# Fitting an antibody to a PqqD family protein

This site on a PqqD family protein from Candidatus Altarchaeota posed a mixed chemical problem. Hydrophobic side chains on its strands and helices lay beside lysines and acidic residues, so a binder had to cover greasy surface without burying unpaired charges.

Target sequence: MICPKAKGINKKSTGFKPVLVNDNEKAFIVDPKVFIVWSLCNGKNTIDDIRHKLEHKLGLGKKERIDVNILDVLSSLERIGLIEDQKLPAAT

Starting antibody Fv: VH: EVKLEESGGGLVQPGGSMKLSCAASGFTFSSYAMNWVRQSPEKGLEWVAEINSKAYNYAIYYAESVKERFTILRDDSKSSVYLQMNSLRAEDTGIYYCSRGGPQTPILFEQYFEVWGAGTTVTVSS VL: DIQMTQSPTSLSASVGETVTITCRTSENVYGKLTWYQQKQGKSPQVLVYNSDNLEDGVPSRFSGSGSGTQYSLKINSLQPEDFGTYYCQHGLILPFTFGGGTKLEIK

Structure prediction before any mutation:
């Protein structure tokens, strides 16, 4: 997984917990940190870009690290159809 | 065996205060969101409050009808959740259940009431 | 708030019959719908979560289905212990709300 790209939509609501809906109309209530990761999946950010941007949004200092395993989050999001990996075109 | 045991209910006058307690056993209490749900003949089942686990910063949510009058608290060292009820009204009368929420992972918050206690009755009457 | 409308409000049936209880929601809950059984004088107990997932220990004669705004609980081959009140509840957004209940009585 190089530059993940978000799939699905955020169901906007007055609730406090983020709700993501995949392309099969299945809803997932996710942790706010997972929502931030998903929102950073634009097809251009690398995993390291996502990690650094998440740490910045959480207000972590230079020597602090998030307690969330980004790769596990991305793998889970892919499994439930909320991201896809940006694959290179087949060589001609 | 998973158990939830409520206590502290009884008769109270309008405007009074009461504290409900719920003792939990048989599971890793600190890993679950805990809820209060009440039941009355007039309104049926009504979610009251939720307090999440430490992993989710003990996030607290209230039904609009009880906001600023009720306070939910938890003590993980005692495997207990509490409901402090102030400025009680007749409409708060009912059976109050302590409930354990469904499983939680970062991508899956199962939002239903998986385990229920037997309930404790609160009667708000002149 | 998401409104939960159960039908029928009450139902009489005989042992061995198959019954279906419905729950309509005022907006799409994306299958985040739970069914509870409450027997007289007892607290509710979960039967089905996420519209069609049977809770461990619940008899296989119970099943849930539905999507969008319309959901059903089916009880095949009704047993004497199945009489009581059934509630639906959505778990999509706050506040969590319940249906008004369906009372299932022996005929």
């Amino acid at each position: 997984m190089i530059c993940p790209k978000a799939k699905g939509i955020n169901k906007k609501s007055t609730g406090f917990k983020p709700v993501l809906v995949n392309d099969n109309e299945k809803a997932f209530i996710v942790d706010p940190k997972v929502f931030i990761v998903w929102s950073l999946c634009n097809g251009k950010n690398t995993i390291d870009d996502i990690r650094h941007k998440l740490e910045h949004k959480l207000g972590l200092g230079k020597k602090e690290r998030i307690d969330v395993n980004i790769l596990d989050v991305l793998s889970s999001l892919e499994r439930i159809g909320l991201i896809e990996d940006q694959k290179l075109p087949a060589a001609t | 065996e998973v158990k939830l045991e409520e206590s502290g209910g009884g008769l109270v006058q309008p405007g009074g205060s009461m504290k409900l307690s719920c003792a939990a056993s048989g599971f890793t209490f600190s890993s679950y969101a805990m809820n209060w749900v009440r039941q009355s003949p007039e309104k049926g089942l009504e979610w009251v409050a939720e307090i999440n686990s430490k992993a989710y910063n003990y996030a607290i949510y209230y039904a609009e009808s009880v906001k600023e009058r009720f306070t939910i608290l938890r003590d993980d060292s005692k495997s207990s959740v509490y409901l402090q009820m102030n400025s009680l009204r007749a409409e708060d009368t009912g059976i109050y259940y302590c409930s354990r929420g469904g499983p939680q992972t970062p991508i899956l918050f199962e939002q239903y009431f998986e385990v229920w206690g037997a309930g404790t009755t609160v009667t708000v009457s002149s | 708030d998401i409104q939960m409308t159960q039908s029928p409000t009450s139902l009489s049936a005989s042992v061995g019959e198959t019954v279906t209880i419905t729950c309509r929601t005022s907006e799409n809950v994306y299958g985040k719908l739970t069914w509870y059984q409450q027997k007289q004088g007892k607290s509710p107990q979960v039967l089905v979560y996420n519209s069609d997932n049977l809770e461990d220990g619940v008899p296989s004669r119970f099943s849930g289905s539905g999507s969008g705004t319309q959901y059903s609980l089916k009880i095949n081959s009704l047993q004497p212990e199945d009489f009581g009140t059934y509630y639906c509840q959505h778990g999509l957004i706050l506040p969590f709300t319940f249906g008004g209940g369906t009372k299932l009585e022996i005929k």

All structures and binding effects described here were computed, and none was measured in a laboratory. HC and LC mark the antibody's heavy and light chains, and unprefixed residues belong to the target. Numbering is sequential along each chain. Each variant was compared with the template, the best design so far, and its mutations were kept only if it improved on that design.

## HC Leu108Trp and LC Gly91Ile

HC Leu108Trp with LC Gly91Ile was predicted to destabilize the complex. In CDR-H3, HC Leu108 had only grazed Ile29, whereas tryptophan reached Phe28, Val30 and Ile80. LC residue 91 in CDR-L3 remained marginal to the interface. The added packing did not explain the loss.

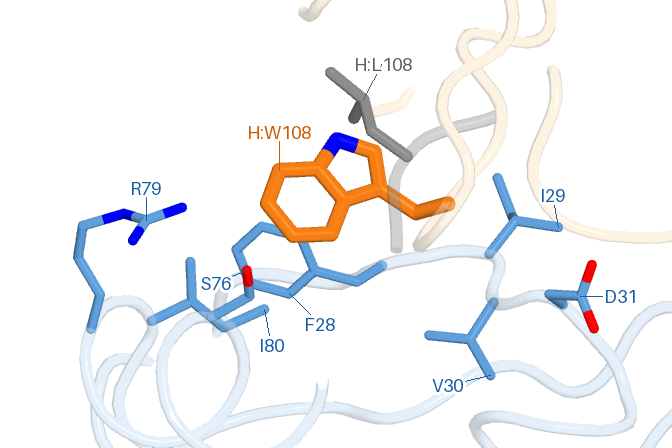
HC Leu108Trp, with the old side chain gray, the new one orange, and target residues including Phe28, Val30 and Ile80 blue. Here and below, any dashes link polar atoms that lie close in one sampled model; the text counts only contacts that most of the models share.

## HC Asn57Arg, HC Leu108Phe and LC Leu94Asp

Combining HC Asn57Arg, HC Leu108Phe and LC Leu94Asp gave a better predicted binder, which became the template. The phenylalanine covered the hydrophobic patch of Phe28, Val30 and Ile80. HC Arg57 in CDR-H2 gained a salt bridge to Asp31, although near the like-charged Lys33, and LC Asp94 made no lasting contact. Either the ring or the bridge may have helped.

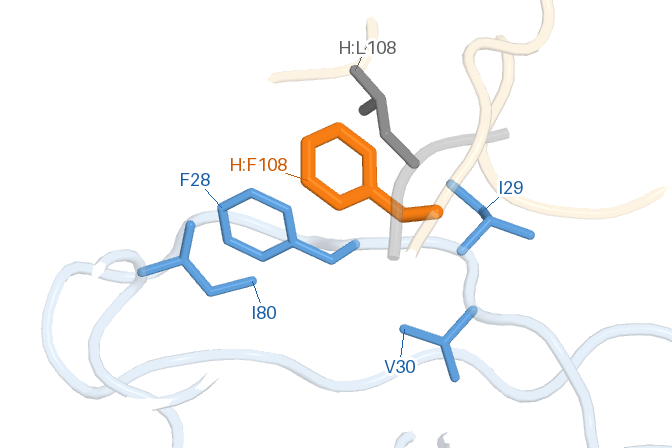
HC Leu108Phe beside target Phe28, Ile29, Val30 and Ile80.

## LC Tyr30Ile and LC Leu92Ala

LC Tyr30Ile plus LC Leu92Ala made a far poorer predicted binder. LC Tyr30 in CDR-L1 had lain against Lys11, Val21, Glu25 and Ala27, while LC Leu92 touched Lys11. The variant could not be placed reliably, so lost packing from the smaller side chains was only a plausible cause.

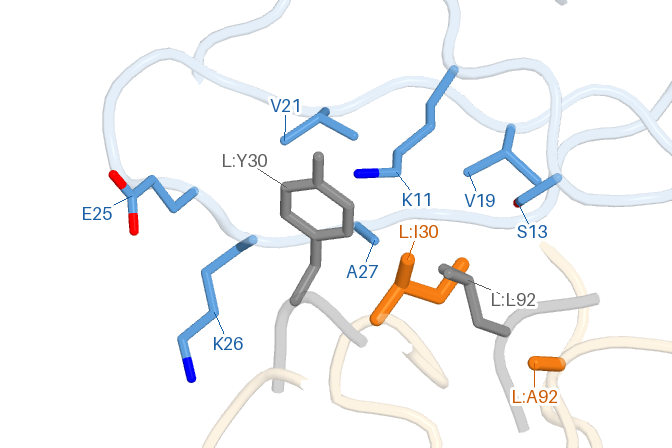
LC Tyr30Ile and LC Leu92Ala with target Lys11, Val21, Glu25 and Ala27.

## HC Ala55Ile, HC Ile107Leu and LC Tyr30Gln

Strong destabilization was predicted for HC Ala55Ile, HC Ile107Leu and LC Tyr30Gln together. HC Ile107 had rested on the helical residues Val34, Val73 and Ser76, while HC Ala55 only brushed Asp31. No trustworthy binding geometry emerged, but the LC tyrosine's broad ring had again been removed.

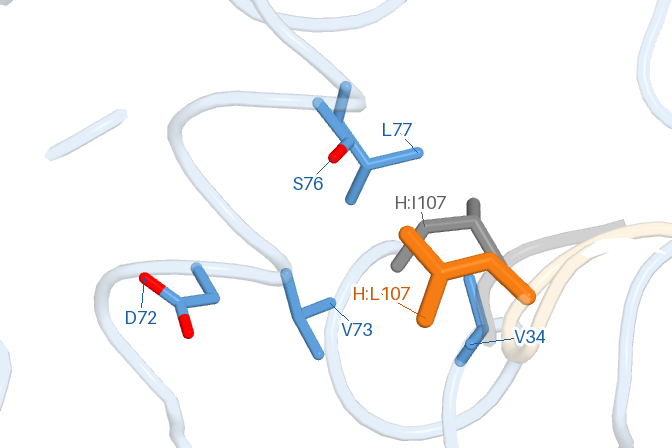
HC Ile107Leu near target Val34, Val73 and Ser76.

## HC Tyr56Phe, LC Tyr30Ala and LC Leu92Phe

The variant carrying HC Tyr56Phe, LC Tyr30Ala and LC Leu92Phe was a much poorer predicted binder. LC Ala30 touched only Ala27 and lost the backbone hydrogen bond to it. LC Phe92 spread over Lys11, Val19, Val21 and Ala27, apparently without compensating. HC Phe56 still met Asp31, while HC Arg57 switched its salt bridge to Asp67.

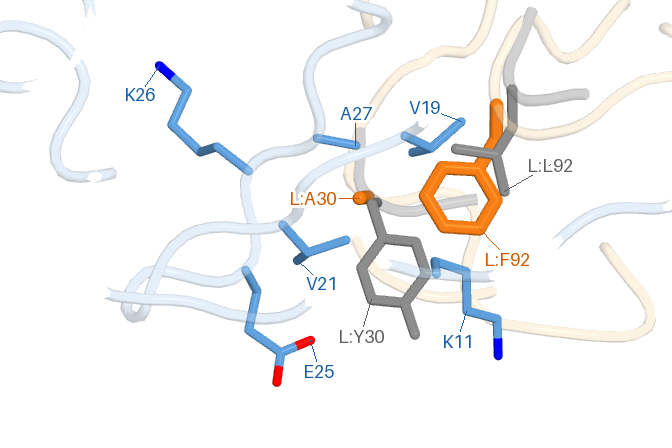
LC Tyr30Ala and LC Leu92Phe with target Lys11, Val19, Val21 and Ala27.

## HC Phe108Arg and HC Phe109His

HC Phe108Arg and HC Phe109His were predicted to destabilize the complex. The arginine left the hydrophobic patch to pair with Asp31 and took over the backbone hydrogen bond to Ile29 from HC residue 109, which now met Phe28. HC Ile107 lost Val73 and Ser76, suggesting that the loop had slipped along the target strand.

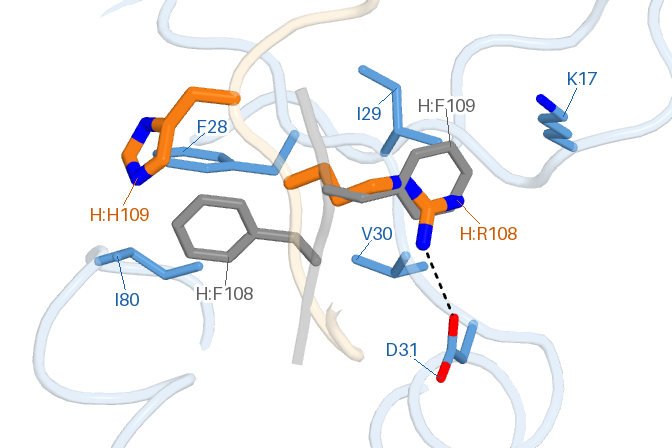
HC Phe108Arg and HC Phe109His with target Phe28, Ile29, Asp31 and Ile80.

## HC Ile107Phe, HC Phe109Tyr and LC Lys32Ile

A poorer predicted binder resulted from HC Ile107Phe, HC Phe109Tyr and LC Lys32Ile. HC Phe107 exchanged Ser76 for Asp72, and the other mutated residues kept their partners. Elsewhere, HC Arg57 lost its bridge to Asp31 and HC Gln111 its hydrogen bond to Lys17, so the cost may have been indirect.

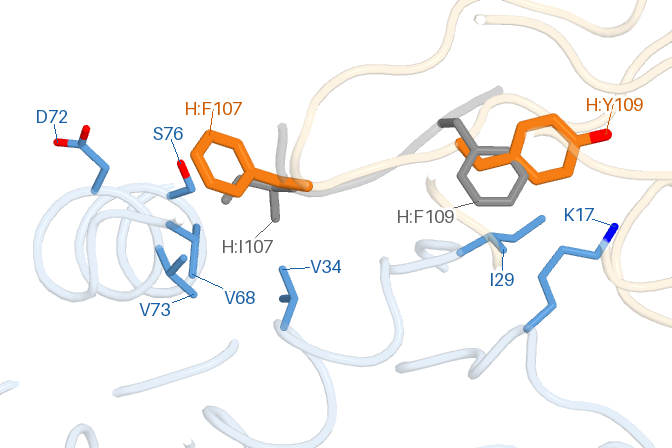
HC Ile107Phe and HC Phe109Tyr with target Lys17, Ile29, Val34 and Asp72.

## HC Pro106Gln and HC Phe108Asp

HC Pro106Gln with HC Phe108Asp was predicted to destabilize the complex severely, and its binding geometry was uncertain. Aspartate is costly to bury against residues such as Phe28, Val30 and Ile80, which the ring had covered. The proline had scarcely met the target, but may have stiffened the loop.

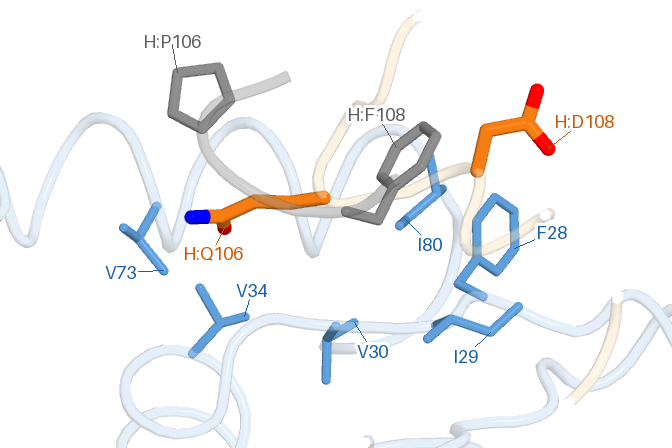
HC Phe108Asp and HC Pro106Gln, overlaid on the template's pose, with target Phe28, Val30, Val34 and Ile80.

## LC Gly91Ala and LC Asp94Ser

LC Gly91Ala and LC Asp94Ser were predicted to stabilize the complex, and both entered the template. Neither new residue held a steady target contact, so there was no direct explanation. Elsewhere, HC Asn52 gained a hydrogen bond to Lys17 and HC Phe108 reached Ser76, while HC Arg57 left both Asp31 and Lys33.

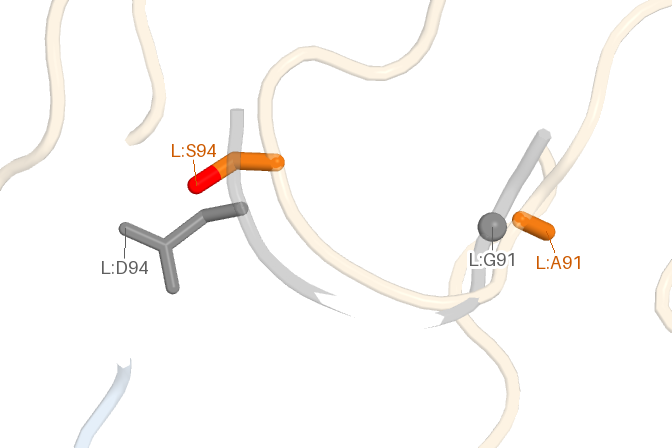
LC Asp94Ser and LC Gly91Ala, with no target residue near enough to be drawn.

## HC Ala59Leu and HC Ile107Leu

HC Ala59Leu with HC Ile107Leu left predicted binding essentially unchanged, and the template stood. HC residue 59 still touched Phe16. HC Leu107 lost Ser76 but kept Val34, Val73 and the backbone hydrogen bond to Asp31. This tolerance suggested that the same leucine was not the main cause of the earlier large loss.

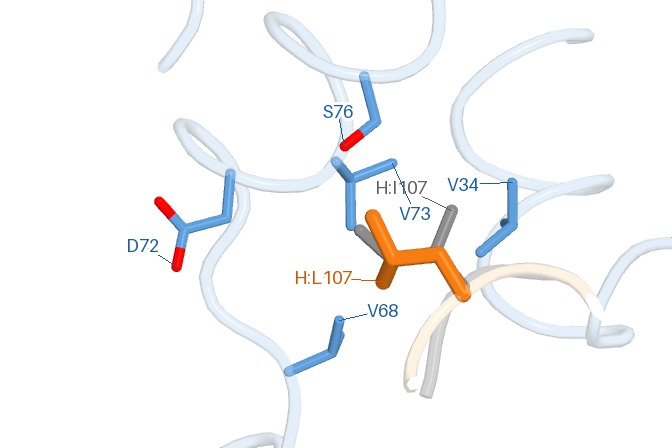
HC Ile107Leu beside target Val34, Val73 and Ser76.

## HC Arg57His, HC Phe108Leu and LC Ser94Leu

Together, HC Arg57His, HC Phe108Leu and LC Ser94Leu produced a far poorer predicted binder. HC Phe108 had contacted Val30, Ser76, Leu77 and Ile80, but leucine reached only Phe28, probably underfilling the patch. HC Asn52 also lost its bond to Lys17. LC Leu94 picked up Phe16, and HC residue 57 stayed clear of the target.

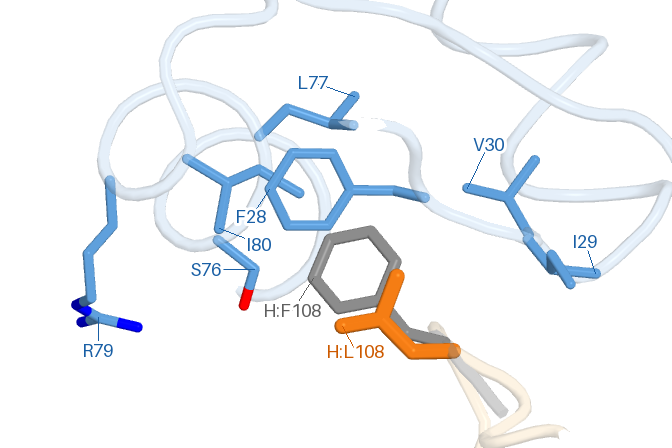
HC Phe108Leu with target Phe28, Val30, Ser76, Leu77 and Ile80.

## HC Ile107Glu and LC Tyr30Asp

HC Ile107Glu plus LC Tyr30Asp was predicted to destabilize the complex greatly. No dependable structure was obtained. In the template's geometry, the glutamate would have faced Val34 and Val73 and the aspartate would have approached Glu25, so desolvation and repulsion were both possible penalties.

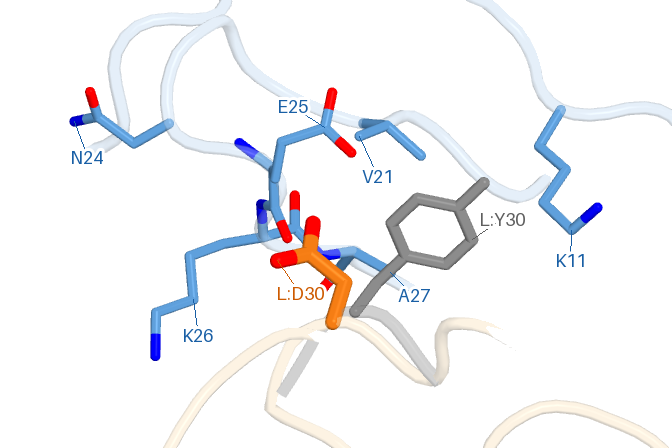
LC Tyr30Asp, overlaid on the template's pose, with target Lys11, Val21 and Glu25.

## HC Gly101Gln and HC Gln111Asn

With HC Gly101Gln and HC Gln111Asn, the Fv was a better predicted binder and became the template. Where glycine had made no steady contact, HC Gln101 hydrogen-bonded to Lys17. The shorter HC Asn111 kept its own bond to that lysine but gave up Ile29. Lysine can donate several hydrogen bonds, so another amide oxygen plausibly satisfied it more fully.

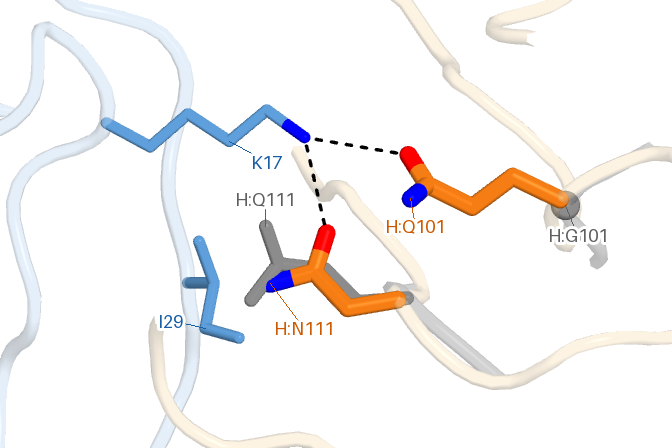
HC Gln111Asn and HC Gly101Gln with target Lys17 and Ile29.

## LC Ser94Asp and LC Pro95His

LC Ser94Asp with LC Pro95His yielded a poorer predicted binder. The aspartate formed a new salt bridge to Lys17, but HC Asn52 and HC Gln101 lost their bonds to it, perhaps through competition. LC residue 95 stayed off the target, although removing proline could have reshaped CDR-L3.

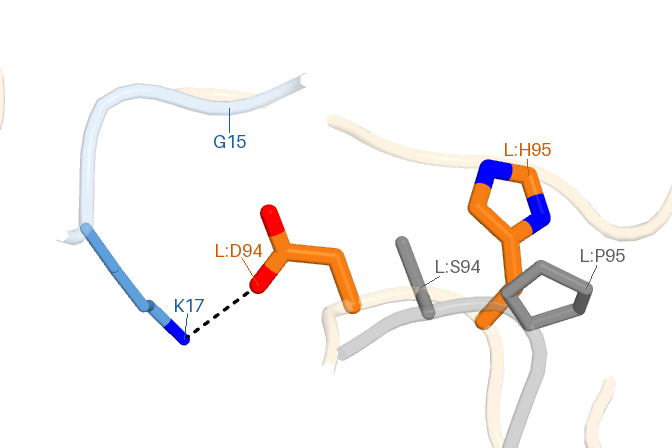
LC Ser94Asp and LC Pro95His near target Gly15 and Lys17.

## HC Pro106Tyr and LC Ala91Phe

Destabilization was predicted for HC Pro106Tyr with LC Ala91Phe. The tyrosine added a hydrogen bond to Asp72, while LC Phe91, for all its bulk, still only skimmed Ile29. HC Asn52 lost its bond to Lys17 and LC Ile93 left Ser13, possibly because the larger residues displaced neighboring loops.

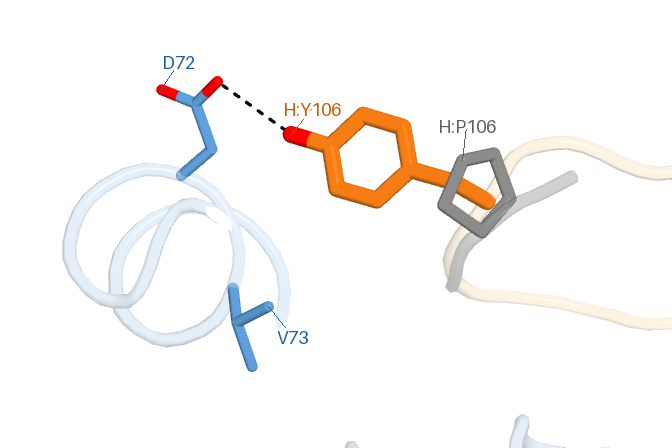
HC Pro106Tyr beside target Asp72 and Val73.

## HC Phe108Met and LC Tyr30Glu

HC Phe108Met and LC Tyr30Glu made a much poorer predicted binder. Methionine retained Phe28 and Ile80 but lost Val30 and Ser76. The glutamate bridged to Lys11 but no longer touched Glu25 or Lys26, and LC Asn28 lost its hydrogen bond to Glu25. The new charge pair apparently could not offset these losses.

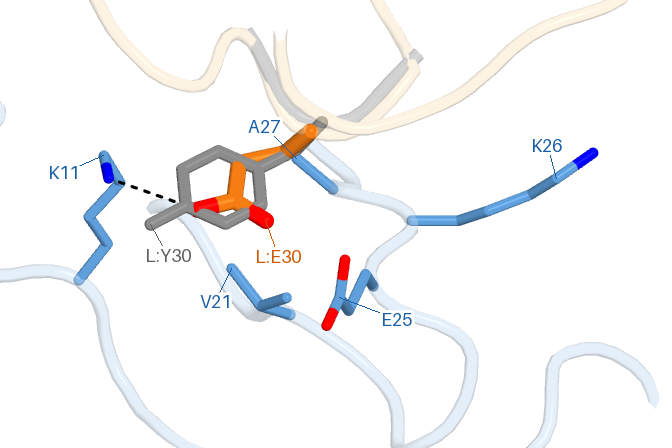
LC Tyr30Glu with target Lys11, Val21, Glu25, Lys26 and Ala27.

## HC Asn52Trp and LC Tyr30Lys

Pairing HC Asn52Trp with LC Tyr30Lys was predicted to destabilize the complex sharply. LC Lys30 bridged to Glu25 but lost Lys11. HC Trp52 leaned on Lys17 without the asparagine's hydrogen bond, and HC Asn111 lost its bond there too. Either region could have accounted for the decline.

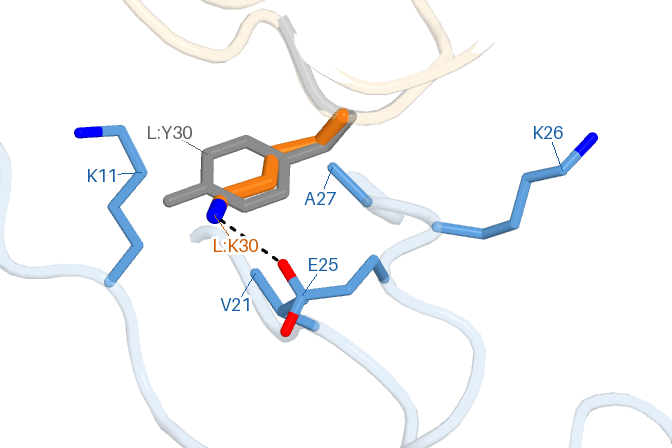
LC Tyr30Lys with target Lys11, Val21, Glu25, Lys26 and Ala27.

## The final design

The best design was the template established by HC Gly101Gln and HC Gln111Asn. Relative to the start, it also carried HC Asn57Arg, HC Leu108Phe, LC Gly91Ala and LC Leu94Ser. It was a far better predicted binder than the starting Fv, with a confidently modelled interface.

Final sequence: VH: EVKLEESGGGLVQPGGSMKLSCAASGFTFSSYAMNWVRQSPEKGLEWVAEINSKAYRYAIYYAESVKERFTILRDDSKSSVYLQMNSLRAEDTGIYYCSRQGPQTPIFFENYFEVWGAGTTVTVSS VL: DIQMTQSPTSLSASVGETVTITCRTSENVYGKLTWYQQKQGKSPQVLVYNSDNLEDGVPSRFSGSGSGTQYSLKINSLQPEDFGTYYCQHALISPFTFGGGTKLEIK

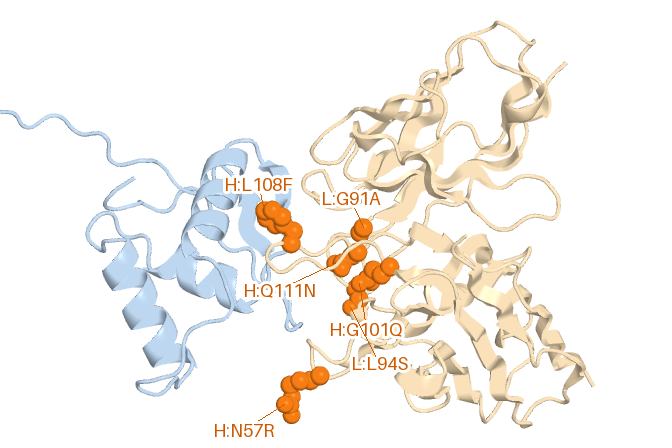
The final complex, with the target pale blue, the antibody pale orange, and side chains that differ from the start as orange spheres.

## What this target wants from a binder

Mutations always came in groups, so preferences at single positions were inferred. In CDR-H3, the predictions favored an aliphatic isoleucine or leucine at HC 107 against Val34 and Val73, and phenylalanine at HC 108 against Phe28, Val30 and Ile80. HC Phe109 lay over Phe16, Lys17 and Ile29, and backbone hydrogen bonds to Ile29 and Asp31 aligned the loop.

Around Lys17, they favored a salt bridge from HC Glu50 supported by neutral amides at HC 52, 101 and 111, with HC Tyr56 and HC Tyr61 covering nearby Phe16. At LC 30 they favored tyrosine, which spanned Lys11, Val21 and Glu25 through Ala27. Every variant that replaced it was a far poorer predicted binder.

The predictions argued against charges at HC 107, HC 108 or LC 30, bulky residues at LC 91, and new contacts gained at the expense of the hydrogen bonds around Lys17.